The chemical problem at this site is to cover exposed hydrocarbon while still satisfying the charges and backbone groups scattered through it. The target was a DUF1543 domain-containing protein from Neisseriales, possibly represented here by a single domain, and the binder was an antibody Fv. All structures and outcomes described below were predicted computationally, and none came from an experiment.

Target sequence: MKLFIIHVGYYDYDIGMYELHSQFLVASDTAAAAKAKVMAKDVFKAKQMHIDGIQEINQVEGYSLSLQPSTQHIENKIYNYSEIKAL

Starting Fv: VH: QVQLQESGPGLVKPSETLSVTCTVSGGSISDKFHIWGWIRQPPGKGLEWIGSINSRGRTFYNPSLKSRVTISVDTSKNQFSLKLSSVTAADTAVYYCARSSLELLRELRVYFLKGIDHWGQGTLVTVSS VL: DIQMTQSPSTLSASVGDSVTITCRASQSIVFLVAWYQQKPGKAPKLLIYKASTLESGVPSRFSGSGSGTEFTLTISSLQPDDFATYYCQQDYRKPRTFGQGTKLEIK

Folding the sequences together gives this model.
């Protein structure tokens, strides 16, 4: 199991006139499997996204990544702009 | 709290232009996370989406009404308006102005509409000689 | 255009019952459906969006489910205030389109 970042583009003319971008984080054995997982996701279909790039993340700042299965749901922390300013 | 209020003539002659204005209070029409729209309902019938306009002035119109519809914004008055040309008796309906909010899916930073989360009270427009 | 077909057209039930209203899309809309309640002489009120997300202030006895082409609105333990007309609406493609409505009547 490896960590992939799948970069996607899409259009939403309710928001703006230019191409919008997002990223999916996916656990997968291969880039091909990661691509297939993202294309099957409801958000990808709902926005009619396309894939712009794939990154396989194996090391960050000298740390090797190892994905371990979890039996518990753990929430990711997401900080907005004002929360970041308060850090 | 956002409020939407329709105003305009309640009676329009056939072949003329129907005009309704929506006044927005408690929020700015220029906010990029909202779209503004029009829905109509003939008496005793279902709902029909007419069209929308976003904060950048992009419009979408129902193809069933296409060349007859104009939606415009007056930011100085915090208002948006509907014009429907060449009306017939089939255009008799309650006209609702509406707001649809964009909600962030934070993990992906992708926005989705919250349906039509605010409605005006509606105004009946009758097309009659 | 994406057609939204509701069933049934009219539904009779008693206070305390549970009812289900179905909406079918003519093509996949993934999960992009909203549900509205409308009482006579009033504007519609948003109940549910994105198939299953409850709008703020809406009682938890309202729930939505479905994906693709088939969607349901379920109202458990009906209250007198719930007798109204219900509409589904898709947000996958312009034009935004509504179902024909389901009138929920007291038995």
């Amino acid at each position: 199991m490896k960590l992939f970042i799948i970069h996607v583009g899409y259009y939403d003319y309710d928001i703006g006139m230019y191409e919008l971008h997002s990223q999916f984080l996916v656990a997968s054995d291969t880039a091909a499997a990661a691509k297939a997982k993202v294309m099957a996701k409801d958000v990808f279909k709902a926005k009619q996204m396309h894939i712009d790039g794939i990154q396989e993340i194996n090391q960050v700042e000298g740390y090797s990544l190892s994905l371990q299965p979890s039996t518990q749901h753990i929430e990711n922390k997401i900080y907005n702009y004002s929360e970041i300013k308060a850090l | 709290q956002v409020q939407l209020q329709e105003s305009g003539p309640g009676l329009v002659k056939p072949s003329e232009t129907l005009s309704v204005t929506c006044t927005v209070s408690g929020g700015s029409i220029s906010d990029k996370f909202h779209i503004w729209g029009w829905i109509r309902q003939p008496p005793g019938k279902g709902l029909e989406w007419i069209g929308s306009i976003n904060s950048r002035g992009r419009t979408f119109y129902n193809p069933s009404l296409k060349s007859r519809v104009t939606i415009s914004v007056d930011t100085s008055k915090n208002q948006f308006s509907l014009k429907l040309s060449s009306v017939t008796a089939a255009d008799t309906a309650v006209y609702y102005c509406a707001r649809s909010s964009l909600e962030l899916l934070r993990e992906l930073r992708v926005y989705f509409l919250k349906g039509i989360d605010h409605w005006g009270q509606g105004t009946l427009v009758t097309v009659s000689s | 255009d994406i057609q939204m077909t509701q069933s049934p057209s009219t539904l009779s039930a008693s206070v305390g019952d549970s009812v289900t209203i179905t909406c079918r899309a003519s093509q996949s809309i993934v999960f992009l459906v909203a549900w509205y309640q409308q009482k006579p002489g009033k504007a519609p009120k948003l109940l549910i969006y994105k198939a299953s997300t409850l709008e703020s202030g809406v009682p938890s006895r309202f729930s939505g489910s479905g994906s693709g082409t088939e969607f349901t609105l379920t109202i458990s333990s009906l209250q007198p205030d719930d007798f109204a007309t219900y509409y589904c609406q898709q947000d996958y493609r312009k034009p935004r389109t509504f179902g024909q409505g389901t009138k929920l009547e007291i038995k």

Residues were numbered sequentially along each chain, without an antibody numbering scheme. Binder residues carry the prefix VH or VL.

In the starting model, VH residues and VL K94 met a target loop containing Y13, D14 and I15. The long CDR-H3 reached the target's strands at Y10, S22 and F24, and shared a helical stretch around V43, A46 and K47 with the VL loops. Each candidate was made from the current lead, initially the starting Fv, and compared with it.

## Candidate 1

VH L113F + VL Y92I was predicted to impair binding. In CDR-H3, VH F113 packed against target D14, which the leucine had only grazed. In CDR-L3, VL I92 largely gave up the tyrosine's contact with target A46. Trading packing on a helix for a nonpolar ring beside a carboxylate may have been a poor exchange.

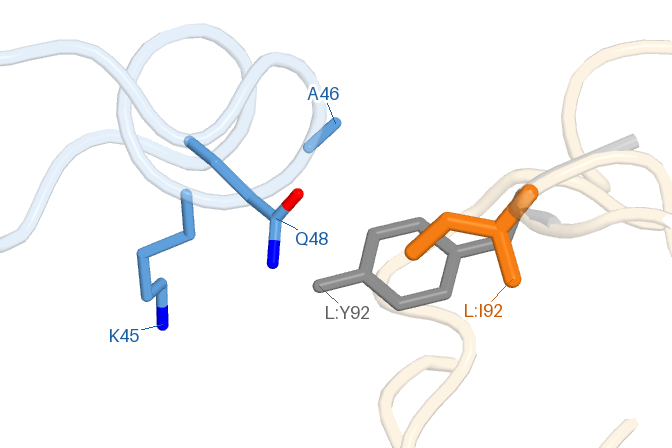
VL Y92I is shown near target K45, A46 and Q48, with the old side chain in gray, the new one in orange and target residues in blue. Only one of the repeated predictions is pictured each time, with dashes for its possible hydrogen bonds; the text follows the consensus of the predictions, so the two can differ.

## Candidate 2

With VH R106F + VL Y92F, computed binding went down. VH R106 in CDR-H3 had merely brushed target N80, whereas the phenylalanine packed on target I78. VL F92 kept target A46 and added Q48, and VH F33 reached target I15. These additional contacts did not explain the loss.

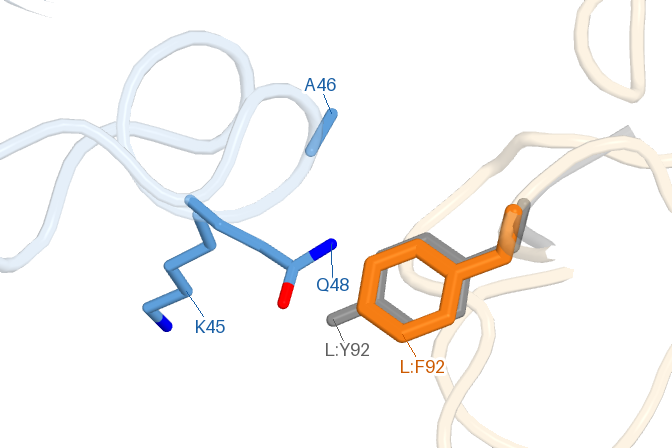
VL Y92F is shown with target K45, A46 and Q48.

## Candidate 3

VH R56L + VH V110Q underperformed by a wide margin in silico. In CDR-H2, VH L56 exchanged a marginal contact with target I15 for packing on G16. In CDR-H3, VH Q110 hydrogen-bonded to target Y10 and S22 and packed on Y10, V43 and M49, but lacked the valine's contact with K47.

Nearby, VH L108 lost its backbone hydrogen bond to target S22 and its packing on F24, while VH F112 left target A46. The glutamine may have won its polar partners by unseating the rest of the loop.

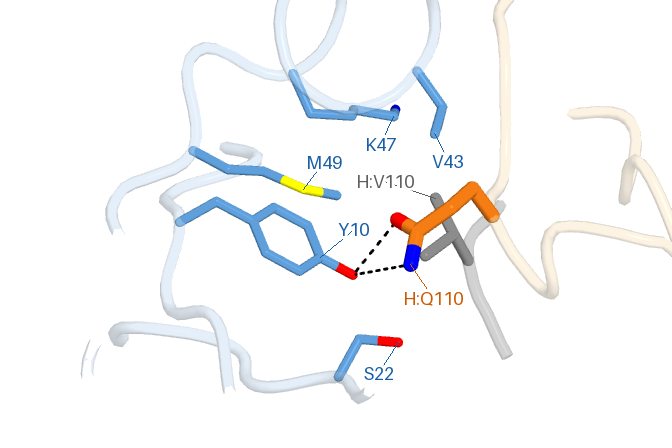
VH V110Q is shown among target Y10, S22, V43, K47 and M49.

## Candidate 4

VH L108V + VL L32T left computed binding essentially unchanged, and neither mutation was retained. VH V108 preserved the backbone hydrogen bond to target S22 and the packing on F24. It no longer reached target V43, but VH V110 now contacted V43 and M49, possibly compensating. In CDR-L1, VL T32 only skimmed target A46, on which the leucine had packed.

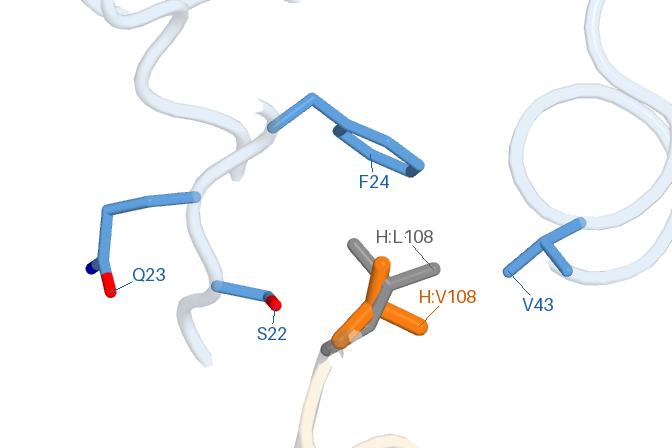
VH L108V is shown beside target S22, Q23, F24 and V43.

## Candidate 5

VH N54M + VH R106L gave a large predicted loss. VH N54 in CDR-H2 had hydrogen-bonded to the backbone of target Y13, whereas the methionine simply packed on D14. VH L106 gained packing on target I78 in place of the arginine's faint contact with N80. Leaving a backbone group without its polar partner was a plausible cost, although the mutations were not tested separately.

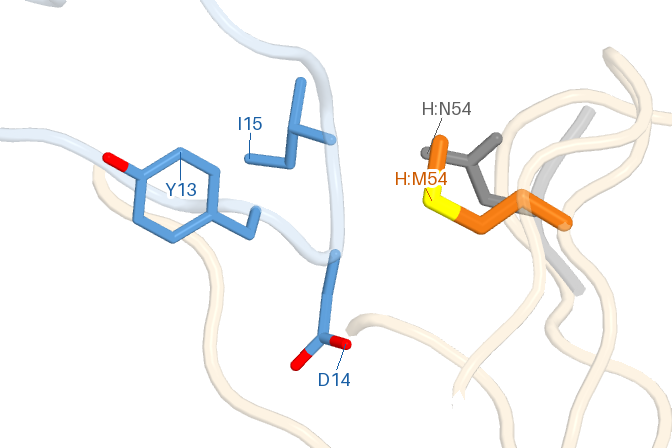
VH N54M is shown against target Y13, D14 and I15.

## Candidate 6

VH L108G + VL V30I was predicted to bind more weakly. VH G108 still made the backbone hydrogen bond to target S22, but had no side chain to cover F24 and V43. In CDR-L1, VL I30 kept target D42 and lost K45 and A46.

VL F31 and VL L32 also left target A46, and VL R93 lost its hydrogen bond to target Q48. New VH contacts with target D14, I15 and M17 apparently could not offset the thinner coverage of strand and helix.

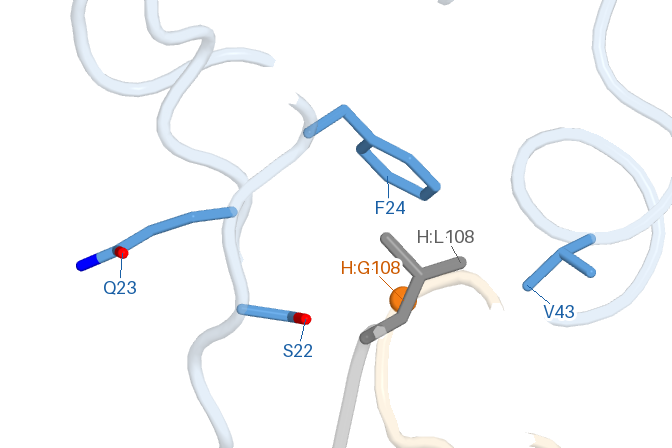
VH L108G is shown with target S22, Q23, F24 and V43.

## Candidate 7

For VH I35F + VH L113H, computed binding fell sharply. VH F35 in CDR-H1 packed on target D14, as the isoleucine had. VH H113 turned a glancing contact with D14 into a hydrogen bond, and VL R96 added a salt bridge to the same aspartate. The contacts looked favorable and offered no explanation, though the bulkier rings may have crowded the loops.

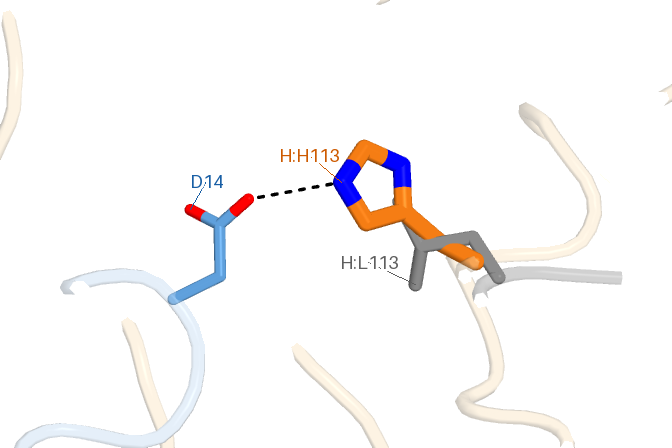
VH L113H is shown next to target D14.

## Candidate 8

VH R106P + VL F31I underperformed the current lead in silico. VH P106 was as peripheral as the arginine, brushing target I78 instead of N80. In CDR-L1, VL I31 held target D42 but lost the phenylalanine's packing on A46. Reduced cover of the helix, or proline's restriction of the CDR-H3 backbone, could have been responsible.

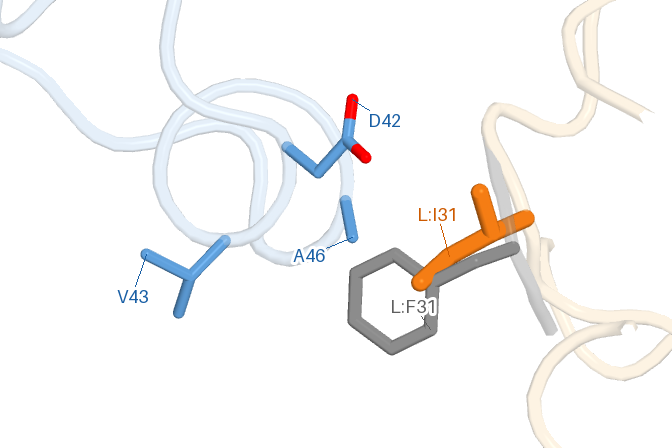
VL F31I is shown near target D42, V43 and A46.

## Candidate 9

VH L108T + VH Y111L produced a predicted loss. VH T108 still packed on target F24 and V43, but the backbone hydrogen bond to S22 was gone. VH L111 reproduced the tyrosine's packing on target I15 and its backbone hydrogen bond to K47. VH V110 picked up target V43 and M49, so the missing bond to the strand was the most visible liability.

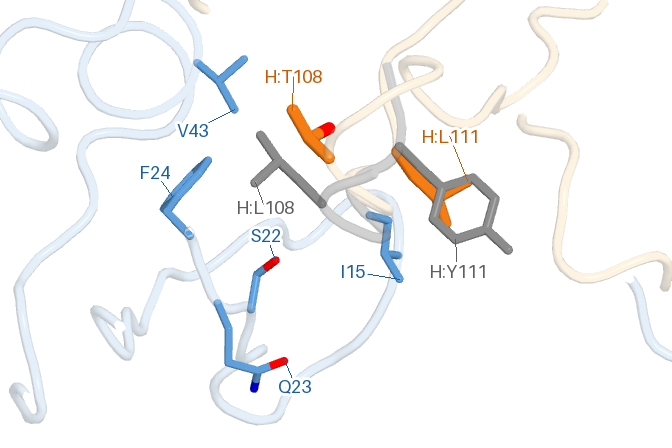
VH L108T + VH Y111L is shown with target I15, S22, Q23, F24 and V43.

## Candidate 10

VH R106P + VL K94T was predicted to bind far more weakly. The proline again only grazed target I78. VL K94 in CDR-L3 had formed a salt bridge with target D14, whereas the short, neutral threonine made no stable contact. VL R96 paired with D14 instead. Because the proline had accompanied a smaller loss in candidate 8, this result suggested that the lysine mattered and that the arginine was an inadequate substitute.

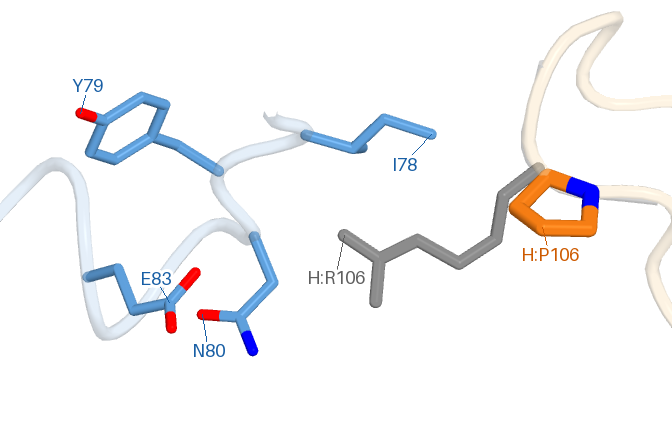
VH R106P is shown near target I78, Y79, N80 and E83.

## Candidate 11

VH N54F + VH Y111W lowered computed binding. VH W111 maintained both the packing on target I15 and the backbone hydrogen bond to K47. VH F54, like the earlier methionine, rested on target D14 and forfeited the hydrogen bond to Y13. Both results were consistent with a need for a small polar side chain at VH 54.

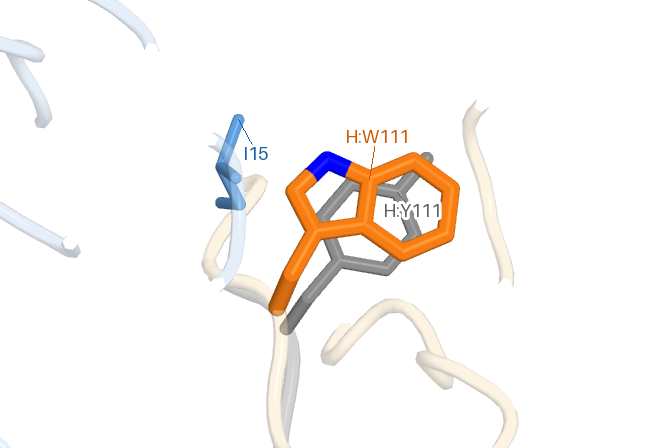
VH Y111W is shown beside target I15.

## Candidate 12

VH R58M + VH L102F was predicted to improve binding, and became the current lead. In CDR-H2, VH M58 kept the arginine's packing on target Y13 and extended it to G16 and M17. In CDR-H3, VH F102 covered target D14 as well as I15, and VH N54 also gained packing on D14. Fuller nonpolar coverage of this loop, with its polar partners intact, probably helped, but the gain could not be assigned to either mutation.

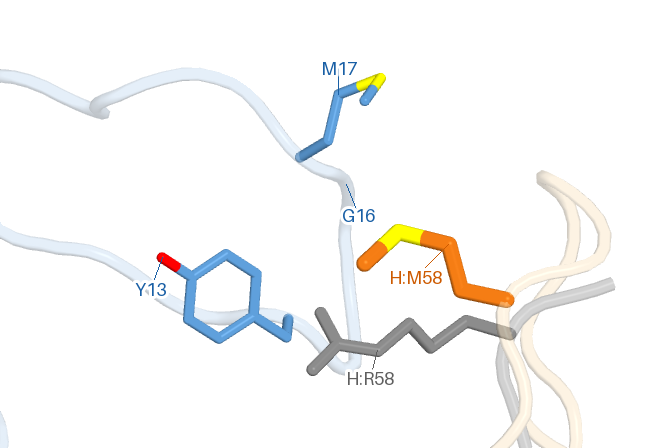
VH R58M is shown with target Y13, G16 and M17.

## Candidate 13

VH S55M + VH R109H outperformed the current lead in silico, and both mutations were carried forward. VH S55 in CDR-H2 had scarcely contacted target I15. The methionine packed on it, and its backbone hydrogen-bonded to the backbone of target D14. VH H109 in CDR-H3, like the arginine, only brushed target Y10.

VH M58 lost target Y13 and G16 while keeping M17. The contacts pointed to VH M55 as the likelier contributor, though no candidate isolated it.

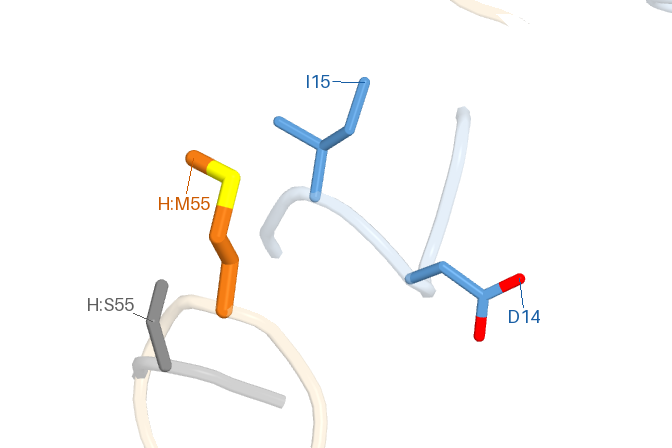
VH S55M is shown against target D14 and I15.

## Candidate 14

With VH F112M + VH L113V, the Fv was predicted to bind more weakly. VH F112 had spanned target V43, A46 and K47, whereas the methionine reached only K47. VH V113 lost even the leucine's slight contact with target D14. VH M58 regained target Y13, but VH M55 lost its backbone bond to D14. A flexible chain seemed to cover the helix less well than a broad ring.

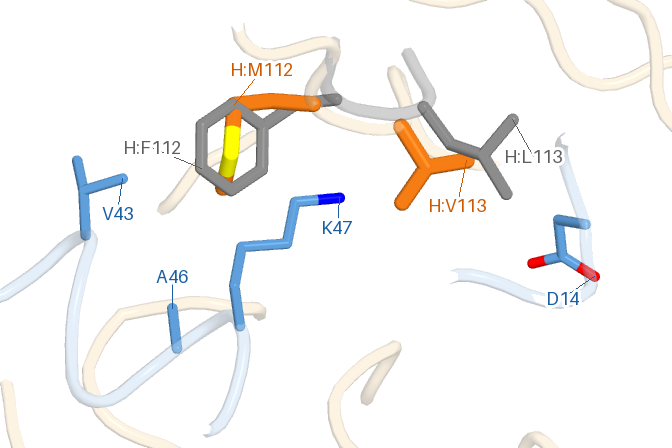
VH F112M + VH L113V is shown with target D14, V43, A46 and K47.

## Candidate 15

VH I35V + VL F31I was predicted to impair binding. VH V35 still packed on target D14, while VL I31 again kept target D42 and lost A46. VH M58 recovered target Y13, but VH M55 lost its backbone bond to D14 and VH L105 left target V43. Together with candidate 8, this suggested that the ring at VL 31 helped to cover the helix.

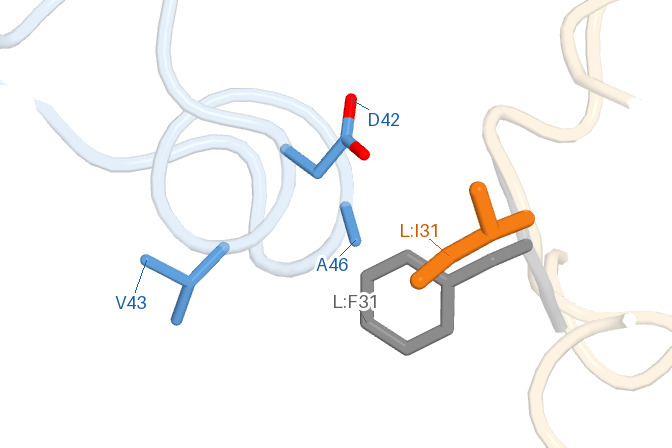
VL F31I is shown beside target D42, V43 and A46.

## Final design and interface requirements

Candidate 13 was the best design overall, carrying VH S55M + VH R58M + VH L102F + VH R109H. It was predicted to bind more tightly than the starting Fv, and its interface was modelled with confidence.

Final Fv: VH: QVQLQESGPGLVKPSETLSVTCTVSGGSISDKFHIWGWIRQPPGKGLEWIGSINMRGMTFYNPSLKSRVTISVDTSKNQFSLKLSSVTAADTAVYYCARSSFELLRELHVYFLKGIDHWGQGTLVTVSS VL: DIQMTQSPSTLSASVGDSVTITCRASQSIVFLVAWYQQKPGKAPKLLIYKASTLESGVPSRFSGSGSGTEFTLTISSLQPDDFATYYCQQDYRKPRTFGQGTKLEIK

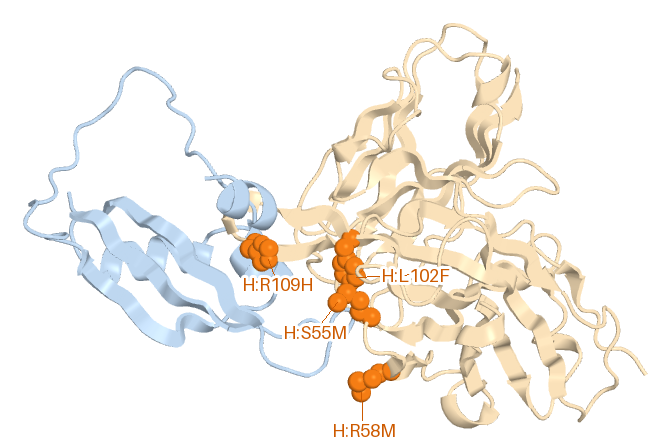
The whole final complex is shown with the target in pale blue, the binder in pale orange and the side chains that differ from the start as orange spheres.

Because mutations came in pairs, preferences at single positions remained inferences. Around the target loop from Y13 to M17, the predictions favored methionines at VH 55 and VH 58 and phenylalanine at VH 102. These worked alongside polar anchors, with VH N54 bonded to the backbone of target Y13 and VL K94 paired with target D14.

On the target's strands, they favored leucine or valine at VH 108, covering F24 with the backbone bonded to S22, and a compact nonpolar residue at VH 110. Along the target's helix, they favored rings at VH 112, VL 31 and VL 92 covering A46, with the backbone of VH 111 bonded to K47.

The predictions argued against replacing the polar anchors, uncovering target A46, placing glutamine at VH 110, or enlarging VH 35 and introducing a ring at VH 113. No candidate that replaced VH R106 gave a predicted gain, even when it added packing on target I78. Extra contacts were favored only when the existing hydrogen bonds, salt bridge and helix packing survived.